# Mutating an antibody Fv against a BACON domain-containing protein

A lone arginine carried the only charged side chain in a site otherwise rich in serine, threonine and asparagine. The site spanned strands and loops of the target, a BACON domain-containing protein from Cytophagales.

Target sequence, possibly a single domain: MRFLLPFIFFLILNETFGQTSSVGVSFSLPSVALLDVEPNTSSINLSLTAPTEAGSMVTNTASNNTKWINFSSAVTPGQTRRVSAQISGIMPNGLNLVLNTSTYSGAGEGTLGSRVSPITLTASSQTIINGIGGAYTGNGASNGYNLTFTLSISNYSQLRSQSSTVSIIYTLIDN

Starting Fv: VH: QVQLVQSGAEVKKPGASVKVSCKAFGYTFTDSNIHWVRQAPGQGLEWVGWIHPKYGKTNYAQKFQGRVTMTRDTSISTAYMELSRLRSDDTAVYYCARPDNNPSFFNIWGQGTMVTVSS VL: DIQMTQSPSSVSASVGDRVTIACRASESIRGFLNWYQQRPGKAPQLLIYAAFLLQSGVPSRFSGSGSGTDFTLTINSLQPEDFATYYCQQEEKYPFTFGGGTKLEIK

This is the structural model for those sequences.
Amino acid sequence: MRFLLPFIFFLILNETFGQTSSVGVSFSLPSVALLDVEPNTSSINLSLTAPTEAGSMVTNTASNNTKWINFSSAVTPGQTRRVSAQISGIMPNGLNLVLNTSTYSGAGEGTLGSRVSPITLTASSQTIINGIGGAYTGNGASNGYNLTFTLSISNYSQLRSQSSTVSIIYTLIDN
Amino acid sequence: QVQLVQSGAEVKKPGASVKVSCKAFGYTFTDSNIHWVRQAPGQGLEWVGWIHPKYGKTNYAQKFQGRVTMTRDTSISTAYMELSRLRSDDTAVYYCARPDNNPSFFNIWGQGTMVTVSS
Amino acid sequence: DIQMTQSPSSVSASVGDRVTIACRASESIRGFLNWYQQRPGKAPQLLIYAAFLLQSGVPSRFSGSGSGTDFTLTINSLQPEDFATYYCQQEEKYPFTFGGGTKLEIK
Repeated sequence: MRFLLPFIFFLILNETFGQTSSVGVSFSLPSVALLDVEPNTSSINLSLTAPTEAGSMVTNTASNNTKWINFSSAVTPGQTRRVSAQISGIMPNGLNLVLNTSTYSGAGEGTLGSRVSPITLTASSQTIINGIGGAYTGNGASNGYNLTFTLSISNYSQLRSQSSTVSIIYTLIDN
Repeated sequence: QVQLVQSGAEVKKPGASVKVSCKAFGYTFTDSNIHWVRQAPGQGLEWVGWIHPKYGKTNYAQKFQGRVTMTRDTSISTAYMELSRLRSDDTAVYYCARPDNNPSFFNIWGQGTMVTVSS
Repeated sequence: DIQMTQSPSSVSASVGDRVTIACRASESIRGFLNWYQQRPGKAPQLLIYAAFLLQSGVPSRFSGSGSGTDFTLTINSLQPEDFATYYCQQEEKYPFTFGGGTKLEIK
């Protein structure tokens, strides 16, 4: 009786009923690191106001909050980035420029990072946003991190009548 | 002049829903989040959440997740907050508020809408 | 959620007095604290942001200080218009949370 050999052969063929086929697919995702100041990079003006009565002080602060940080970041696994800020130029004696960075707001998604406490800007690079992963903030004003600049008096006796300009340099940096 | 104008007072029964409106004037409505904050009688302030009006993205306090819905109609510069399955402890004045530019603090507030939940 | 505790719950003071209001966070909020004034029947108004920065138009008799978990609002030379309730608010992270308020009554 040769019926066992044909049935064994058919059982071997039945083990191929779930045959598999494969194709290799290659992926390429670029590293992305883009940073912008919105709505534009035009200068902001901060002025301390003269008193209207003799014996009174000038106003001791002035502020502006019209600028936003926008970024796009695509990182390798485990990589994060930060945004830093520093002054280029010389602050007048007796004045501080304080930067407050808002919470994230806008239409972006991803690992958007976290801001730091308000800083007094100096010529040294200081982190303002850290822990940025794969993320985008959204584009334009009202997206990302709002920047509030406050000019304040640190030493009244050092104030002089003057006009000065400094630049604030922002950098998106690998950690 | 930048201002937010809210809908009038509402009286609701437990289990109902309420929808409060907030109409914006004097700025580009899509440029700023609208936040909702409530204040129970004799109590402090409680943040409910925000809506970003450009694309309608929302962020709700976990306490309200599943009961609150924030929407907007950009054609009439109006934000809405709907709170469902009302309870007596939802009785409060509901404010809409926006930041100037910084989204972290509220310098422009609506006049408030009293919502009373009673049987 | 970050809980915010204000003290005192109320204070009575005379015009010209110096008043200090405390706010404590249940965990570090770094410098991300705001102060609001609320007059009876009105919406709150921002006084101070980032713990110590005055909002535009706020009189210089108001000042804020603190970092981490402990913060203060100080009113120097109290004026009749300062009768109100004062709230602190943390902006460190969502959900934003407020203190219970401090009612300032003028004698």

Residues were numbered sequentially along each chain, and those marked VH or VL belong to the binder. All structures were computed, and every outcome came from scoring a predicted interface, with nothing measured.

At the start, target Arg115 formed a salt bridge with VL Glu91, while VL Phe32 lay along the target loop from Arg115 to Pro118. CDR-H3 reached target Asn65, Trp68 and the loop around Thr103. Each mutant was made from, and compared with, the best design so far, called the reference.

Mutant 1. VH K57L in CDR-H2, together with VH P103A in CDR-H3, improved predicted binding. The lysine had hydrogen-bonded to the backbone of target Gly108, whereas leucine only grazed Gly106 and Ala107. The proline had rested on target Trp68, Ser102 and Ser105, while alanine brushed Asn65, Asn146 and Thr148. Some nearby packing was lost, but VH Tyr55 gained a hydrogen bond to target Asn143, as did the VH Asp100 backbone to target Asn65. The loops may have settled more favorably, though neither mutation could be credited alone. Both were carried forward.

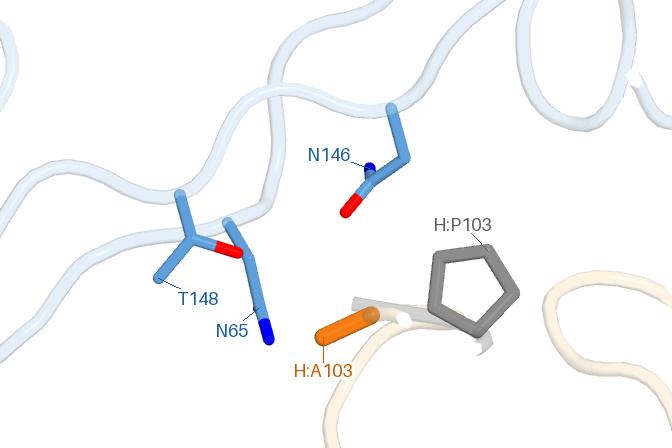
VH P103A with the old binder laid onto the new pose, showing the old side chain in gray, the new in orange, and target Asn65, Asn146 and Thr148 in blue. Each close-up shows one of several predicted models, with close polar atoms joined by dashes; the text counts only contacts that most of the models share.

Mutant 2. With VH N101E in CDR-H3, computed binding went down sharply. The asparagine had packed against and hydrogen-bonded to target Asn65, with its backbone bonded to target Asn146. The mutant could not be placed reliably, perhaps because a longer, charged side chain fitted poorly into this neutral polar network.

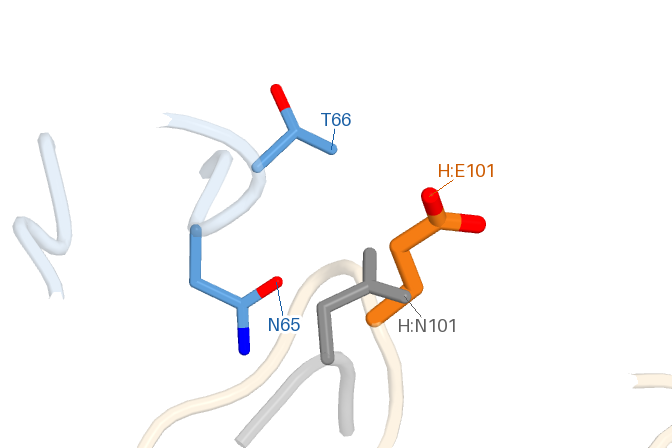
VH N101E beside target Asn65 and Thr66.

Mutant 3. VL R30N in CDR-L1 outperformed the reference in silico. The binder's arginine had hydrogen-bonded to the backbone of target Arg115, but had also brought two positive charges close together. Asparagine instead sat against target Ser117, and CDR-L3 gained contacts with target Arg115 and Thr103. Relief of charge repulsion was a plausible cause, and the mutation was kept.

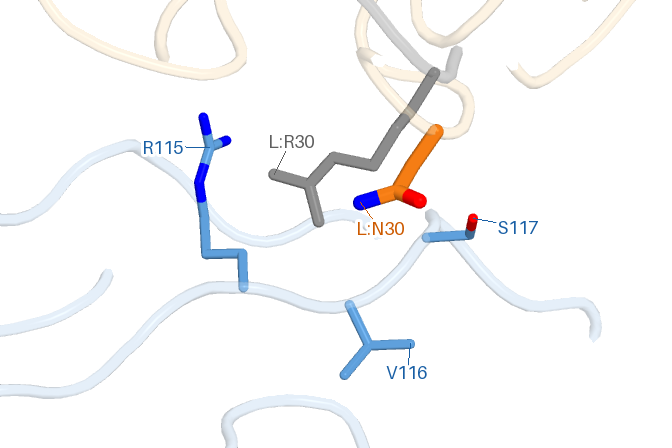
VL R30N with target Arg115, Val116 and Ser117.

Mutant 4. VH F105Q in CDR-H3 was far inferior by the score. The phenylalanine had made only glancing contact with target Asn100 and Thr148, yet no trustworthy complex emerged with glutamine. Those contacts did not explain so large a loss. The ring may have supported the loop or the pairing of VH with VL.

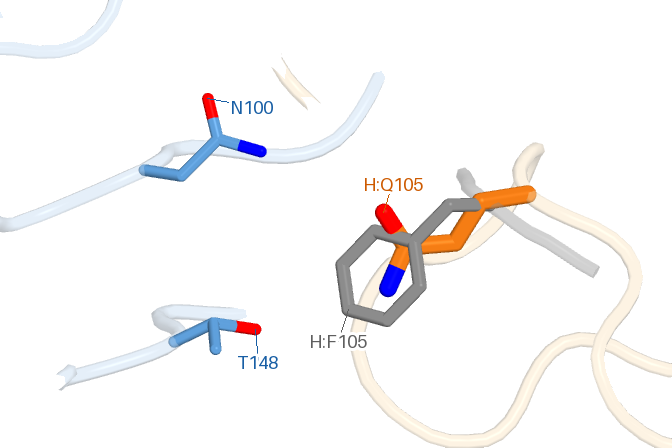
VH F105Q near target Asn100 and Thr148.

Mutant 5. Combining VH N102H in CDR-H3 with VL F96Q in CDR-L3 greatly reduced predicted binding. The asparagine had leaned on target Trp68 and the phenylalanine on target Thr103, but the mutant's position was uncertain. Crowding by histidine or the loss of aromatic packing could have been responsible, and the two were not separated.

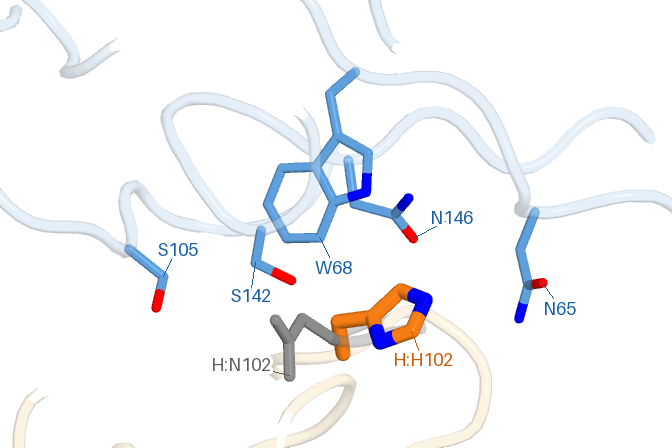
VH N102H among target Asn65, Trp68, Ser105, Ser142 and Asn146.

Mutant 6. After VH Y55F in CDR-H2, the modelled interface deteriorated badly. The ring still covered target Ala107 and Asn143, but without its hydroxyl it could not hydrogen-bond to Asn143. CDR-L2 also lost contacts with target Val98 and Thr61, suggesting that this bond helped orient the whole Fv.

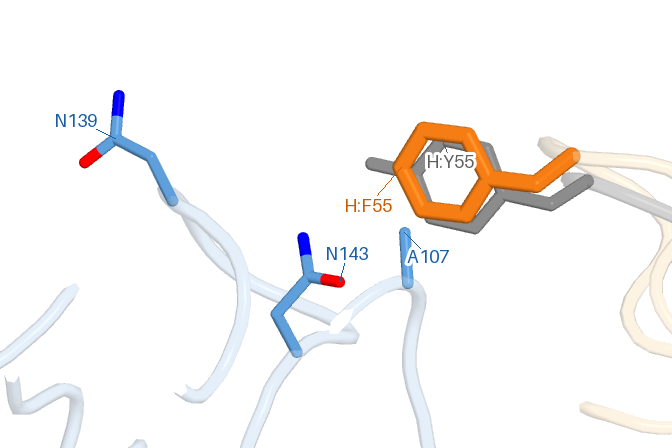
VH Y55F alongside target Ala107, Asn139 and Asn143.

Mutant 7. VH N107D in CDR-H3 was superior by the score and became the reference. Neither residue touched the target consistently, so the effect was presumably indirect. VH Asp100 gained a hydrogen bond to target Asn65, and VH Ser104 settled against target Ser102, possibly because the new charge adjusted the loop's shape.

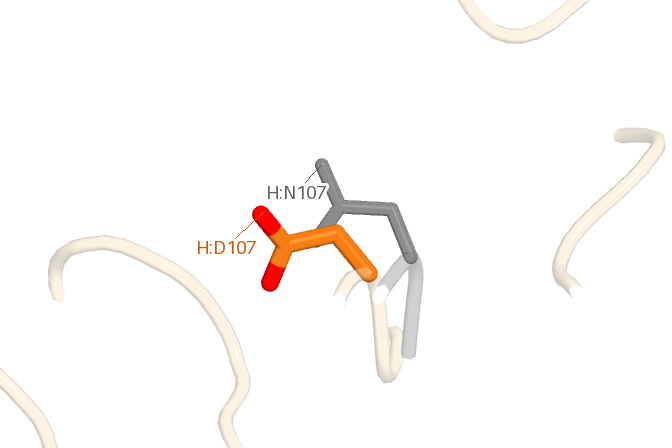
VH N107D, with no target residue close enough to be drawn.

Mutant 8. VL E92K in CDR-L3 underperformed in silico. Its backbone hydrogen bond to target Arg115 survived, and VL Asn30 even gained one to the backbone of target Val116. The likelier explanation was therefore electrostatic, since a negative charge had become positive beside the target's arginine.

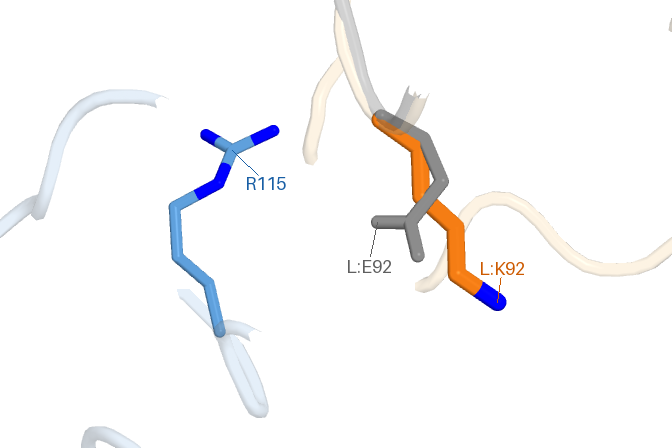
VL E92K next to target Arg115.

Mutant 9. VH F105R in CDR-H3 plus VL Y94K in CDR-L3 sent computed binding steeply down. The tyrosine had both packed against and hydrogen-bonded to target Thr103, while the phenylalanine had skimmed target Asn100 and Thr148. With flexible cations replacing both rings, no dependable binding mode was found. Mutant 4 suggested that losing the phenylalanine could have sufficed, leaving the tyrosine's share unknown.

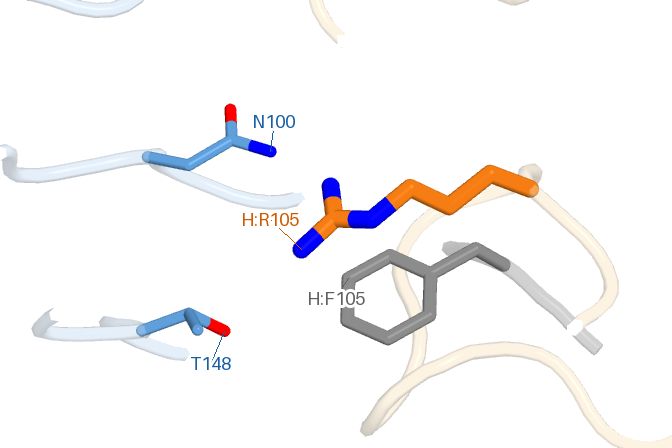
VH F105R with target Asn100 and Thr148.

Mutant 10. The reversion VH L57K in CDR-H2, paired with VH S104Q in CDR-H3, reduced predicted binding. Lysine exchanged leucine's packing on target Ala107 for hydrogen bonds to the Gly106 and Gly108 backbones. Glutamine reached target Ser105 but gave up serine's bonds to the backbone and side chain of target Thr103. VH Asn33 and VL Tyr94 also lost their bonds to target Ser105 and Thr103, respectively. The longer glutamine may have disturbed this network, although the reversion could also have contributed.

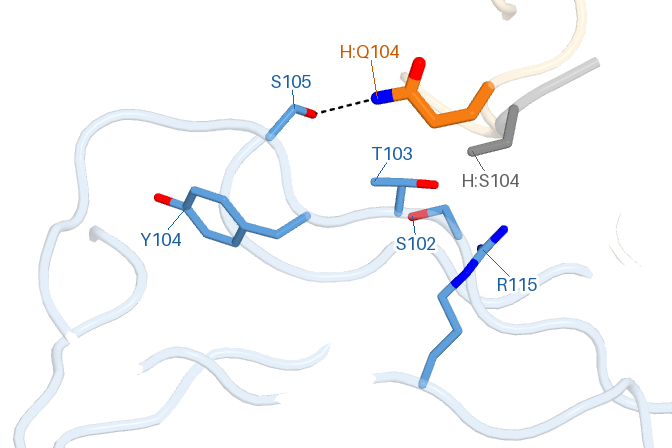
VH S104Q with target Ser102, Thr103, Tyr104, Ser105 and Arg115.

Mutant 11. VL N30E in CDR-L1 left predicted binding essentially unchanged and was not kept. Glutamate retained the packing on target Ser117 and added hydrogen bonds to its side chain and backbone, for no clear return. Removing the original arginine apparently mattered more than supplying a negative charge.

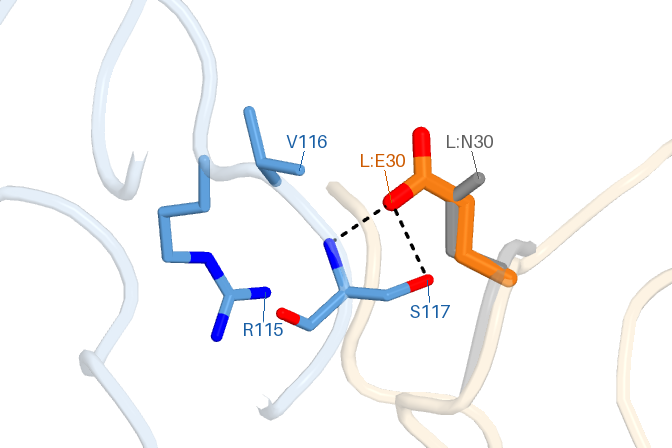
VL N30E beside target Arg115, Val116 and Ser117.

Mutant 12. The framework mutation VL Y49V underperformed by a wide margin in silico. Tyrosine had hydrogen-bonded to Thr150 on a target strand, and the valine mutant yielded no convincing complex. Valine has no hydroxyl and was probably too short to reach that surface.

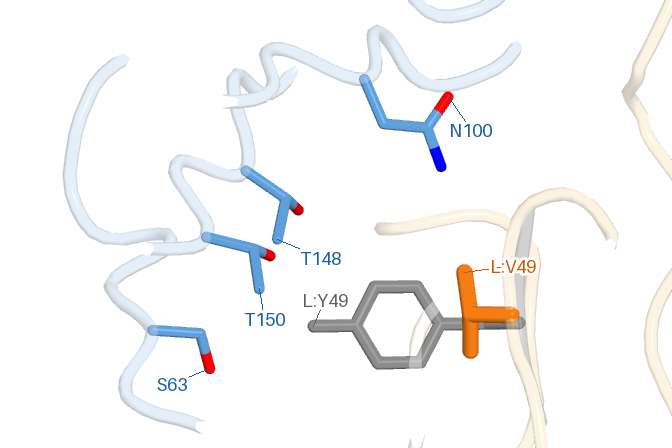
VL Y49V near target Ser63, Asn100, Thr148 and Thr150.

Mutant 13. VL E92Y in CDR-L3 was about level by the score, so the reference stood. The backbone bond to target Arg115 persisted, and VL Asn30 added contacts with target Val116. Read with mutant 8, this suggested that the position needed no negative charge but tolerated a positive one poorly.

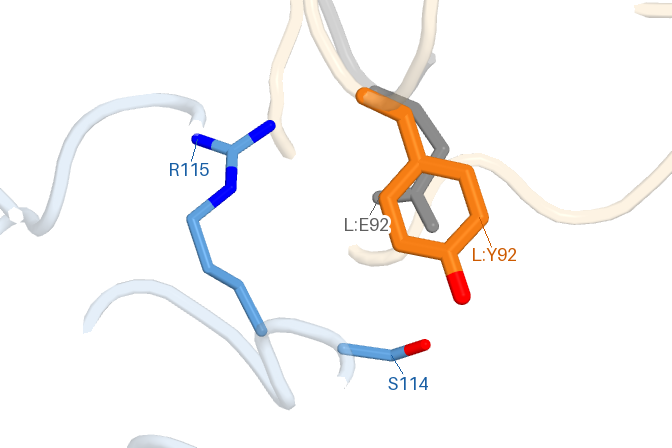
VL E92Y with target Ser114 and Arg115.

Mutant 14. With the reversion VH A103P in CDR-H3 and VL E91D in CDR-L3, the modelled interface deteriorated severely. The shorter acid kept both the salt bridge and the backbone bond to target Arg115. Proline replaced alanine's light contacts with packing on target Trp68, Ser102 and Ser105, but the backbones of VH Asp100, Asn101 and Asn102 lost hydrogen bonds to target Asn65, Asn146 and Ser102, respectively. This hinted that proline constrained the loop unfavorably, though a cost from the aspartate could not be excluded.

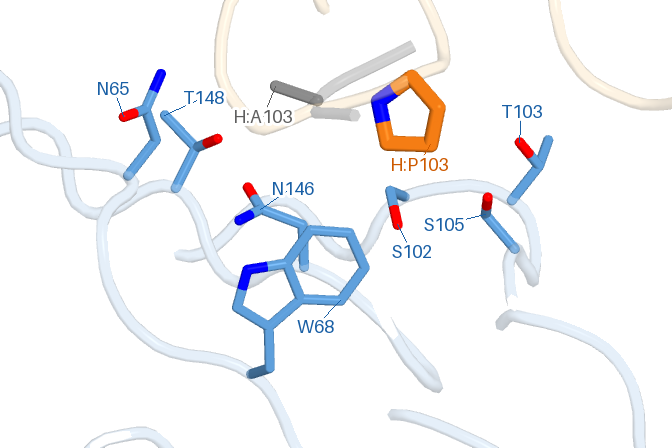
VH A103P among target Asn65, Trp68, Ser102, Ser105, Asn146 and Thr148.

The best design was mutant 7, carrying VH K57L, P103A and N107D with VL R30N. It far outperformed the starting Fv in silico, and its interface was predicted with moderate confidence.

Final Fv: VH: QVQLVQSGAEVKKPGASVKVSCKAFGYTFTDSNIHWVRQAPGQGLEWVGWIHPKYGLTNYAQKFQGRVTMTRDTSISTAYMELSRLRSDDTAVYYCARPDNNASFFDIWGQGTMVTVSS VL: DIQMTQSPSSVSASVGDRVTIACRASESINGFLNWYQQRPGKAPQLLIYAAFLLQSGVPSRFSGSGSGTDFTLTINSLQPEDFATYYCQQEEKYPFTFGGGTKLEIK

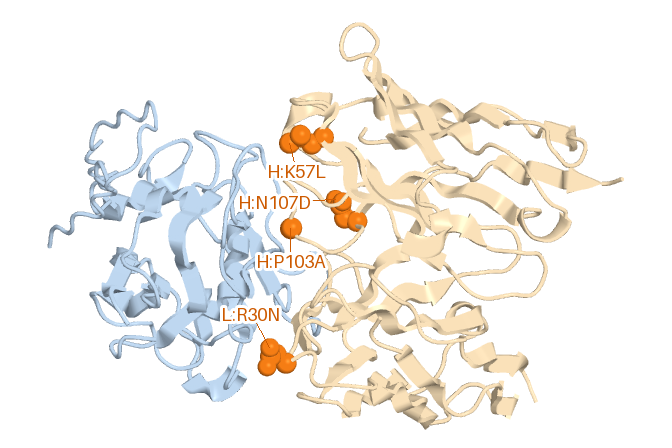
The whole final complex, with the target pale blue, the binder pale orange and side chains that differ from the start as orange spheres.

Against this target, the predictions favored well-placed hydrogen bonds from neutral side chains: VH Asn101 at target Asn65, VH Tyr55 at target Asn143 and VL Tyr49 at target Thr150. They also favored phenylalanine at VH 105 and aspartate at VH 107, probably as support for CDR-H3. Paired mutations pointed less firmly to small residues at VH 103 and 104, leucine at VH 57, asparagine at VH 102 and aromatics at VL 94 and 96. Around target Arg115, the best model retained VL Glu91 and Phe32, while VL 30 and 92 accepted the neutral and acidic residues tried. The predictions argued against positive charge at those two positions, against removing the hydroxyl-bearing tyrosines at VH 55 and VL 49 and, more tentatively, against proline or added bulk at the tip of CDR-H3.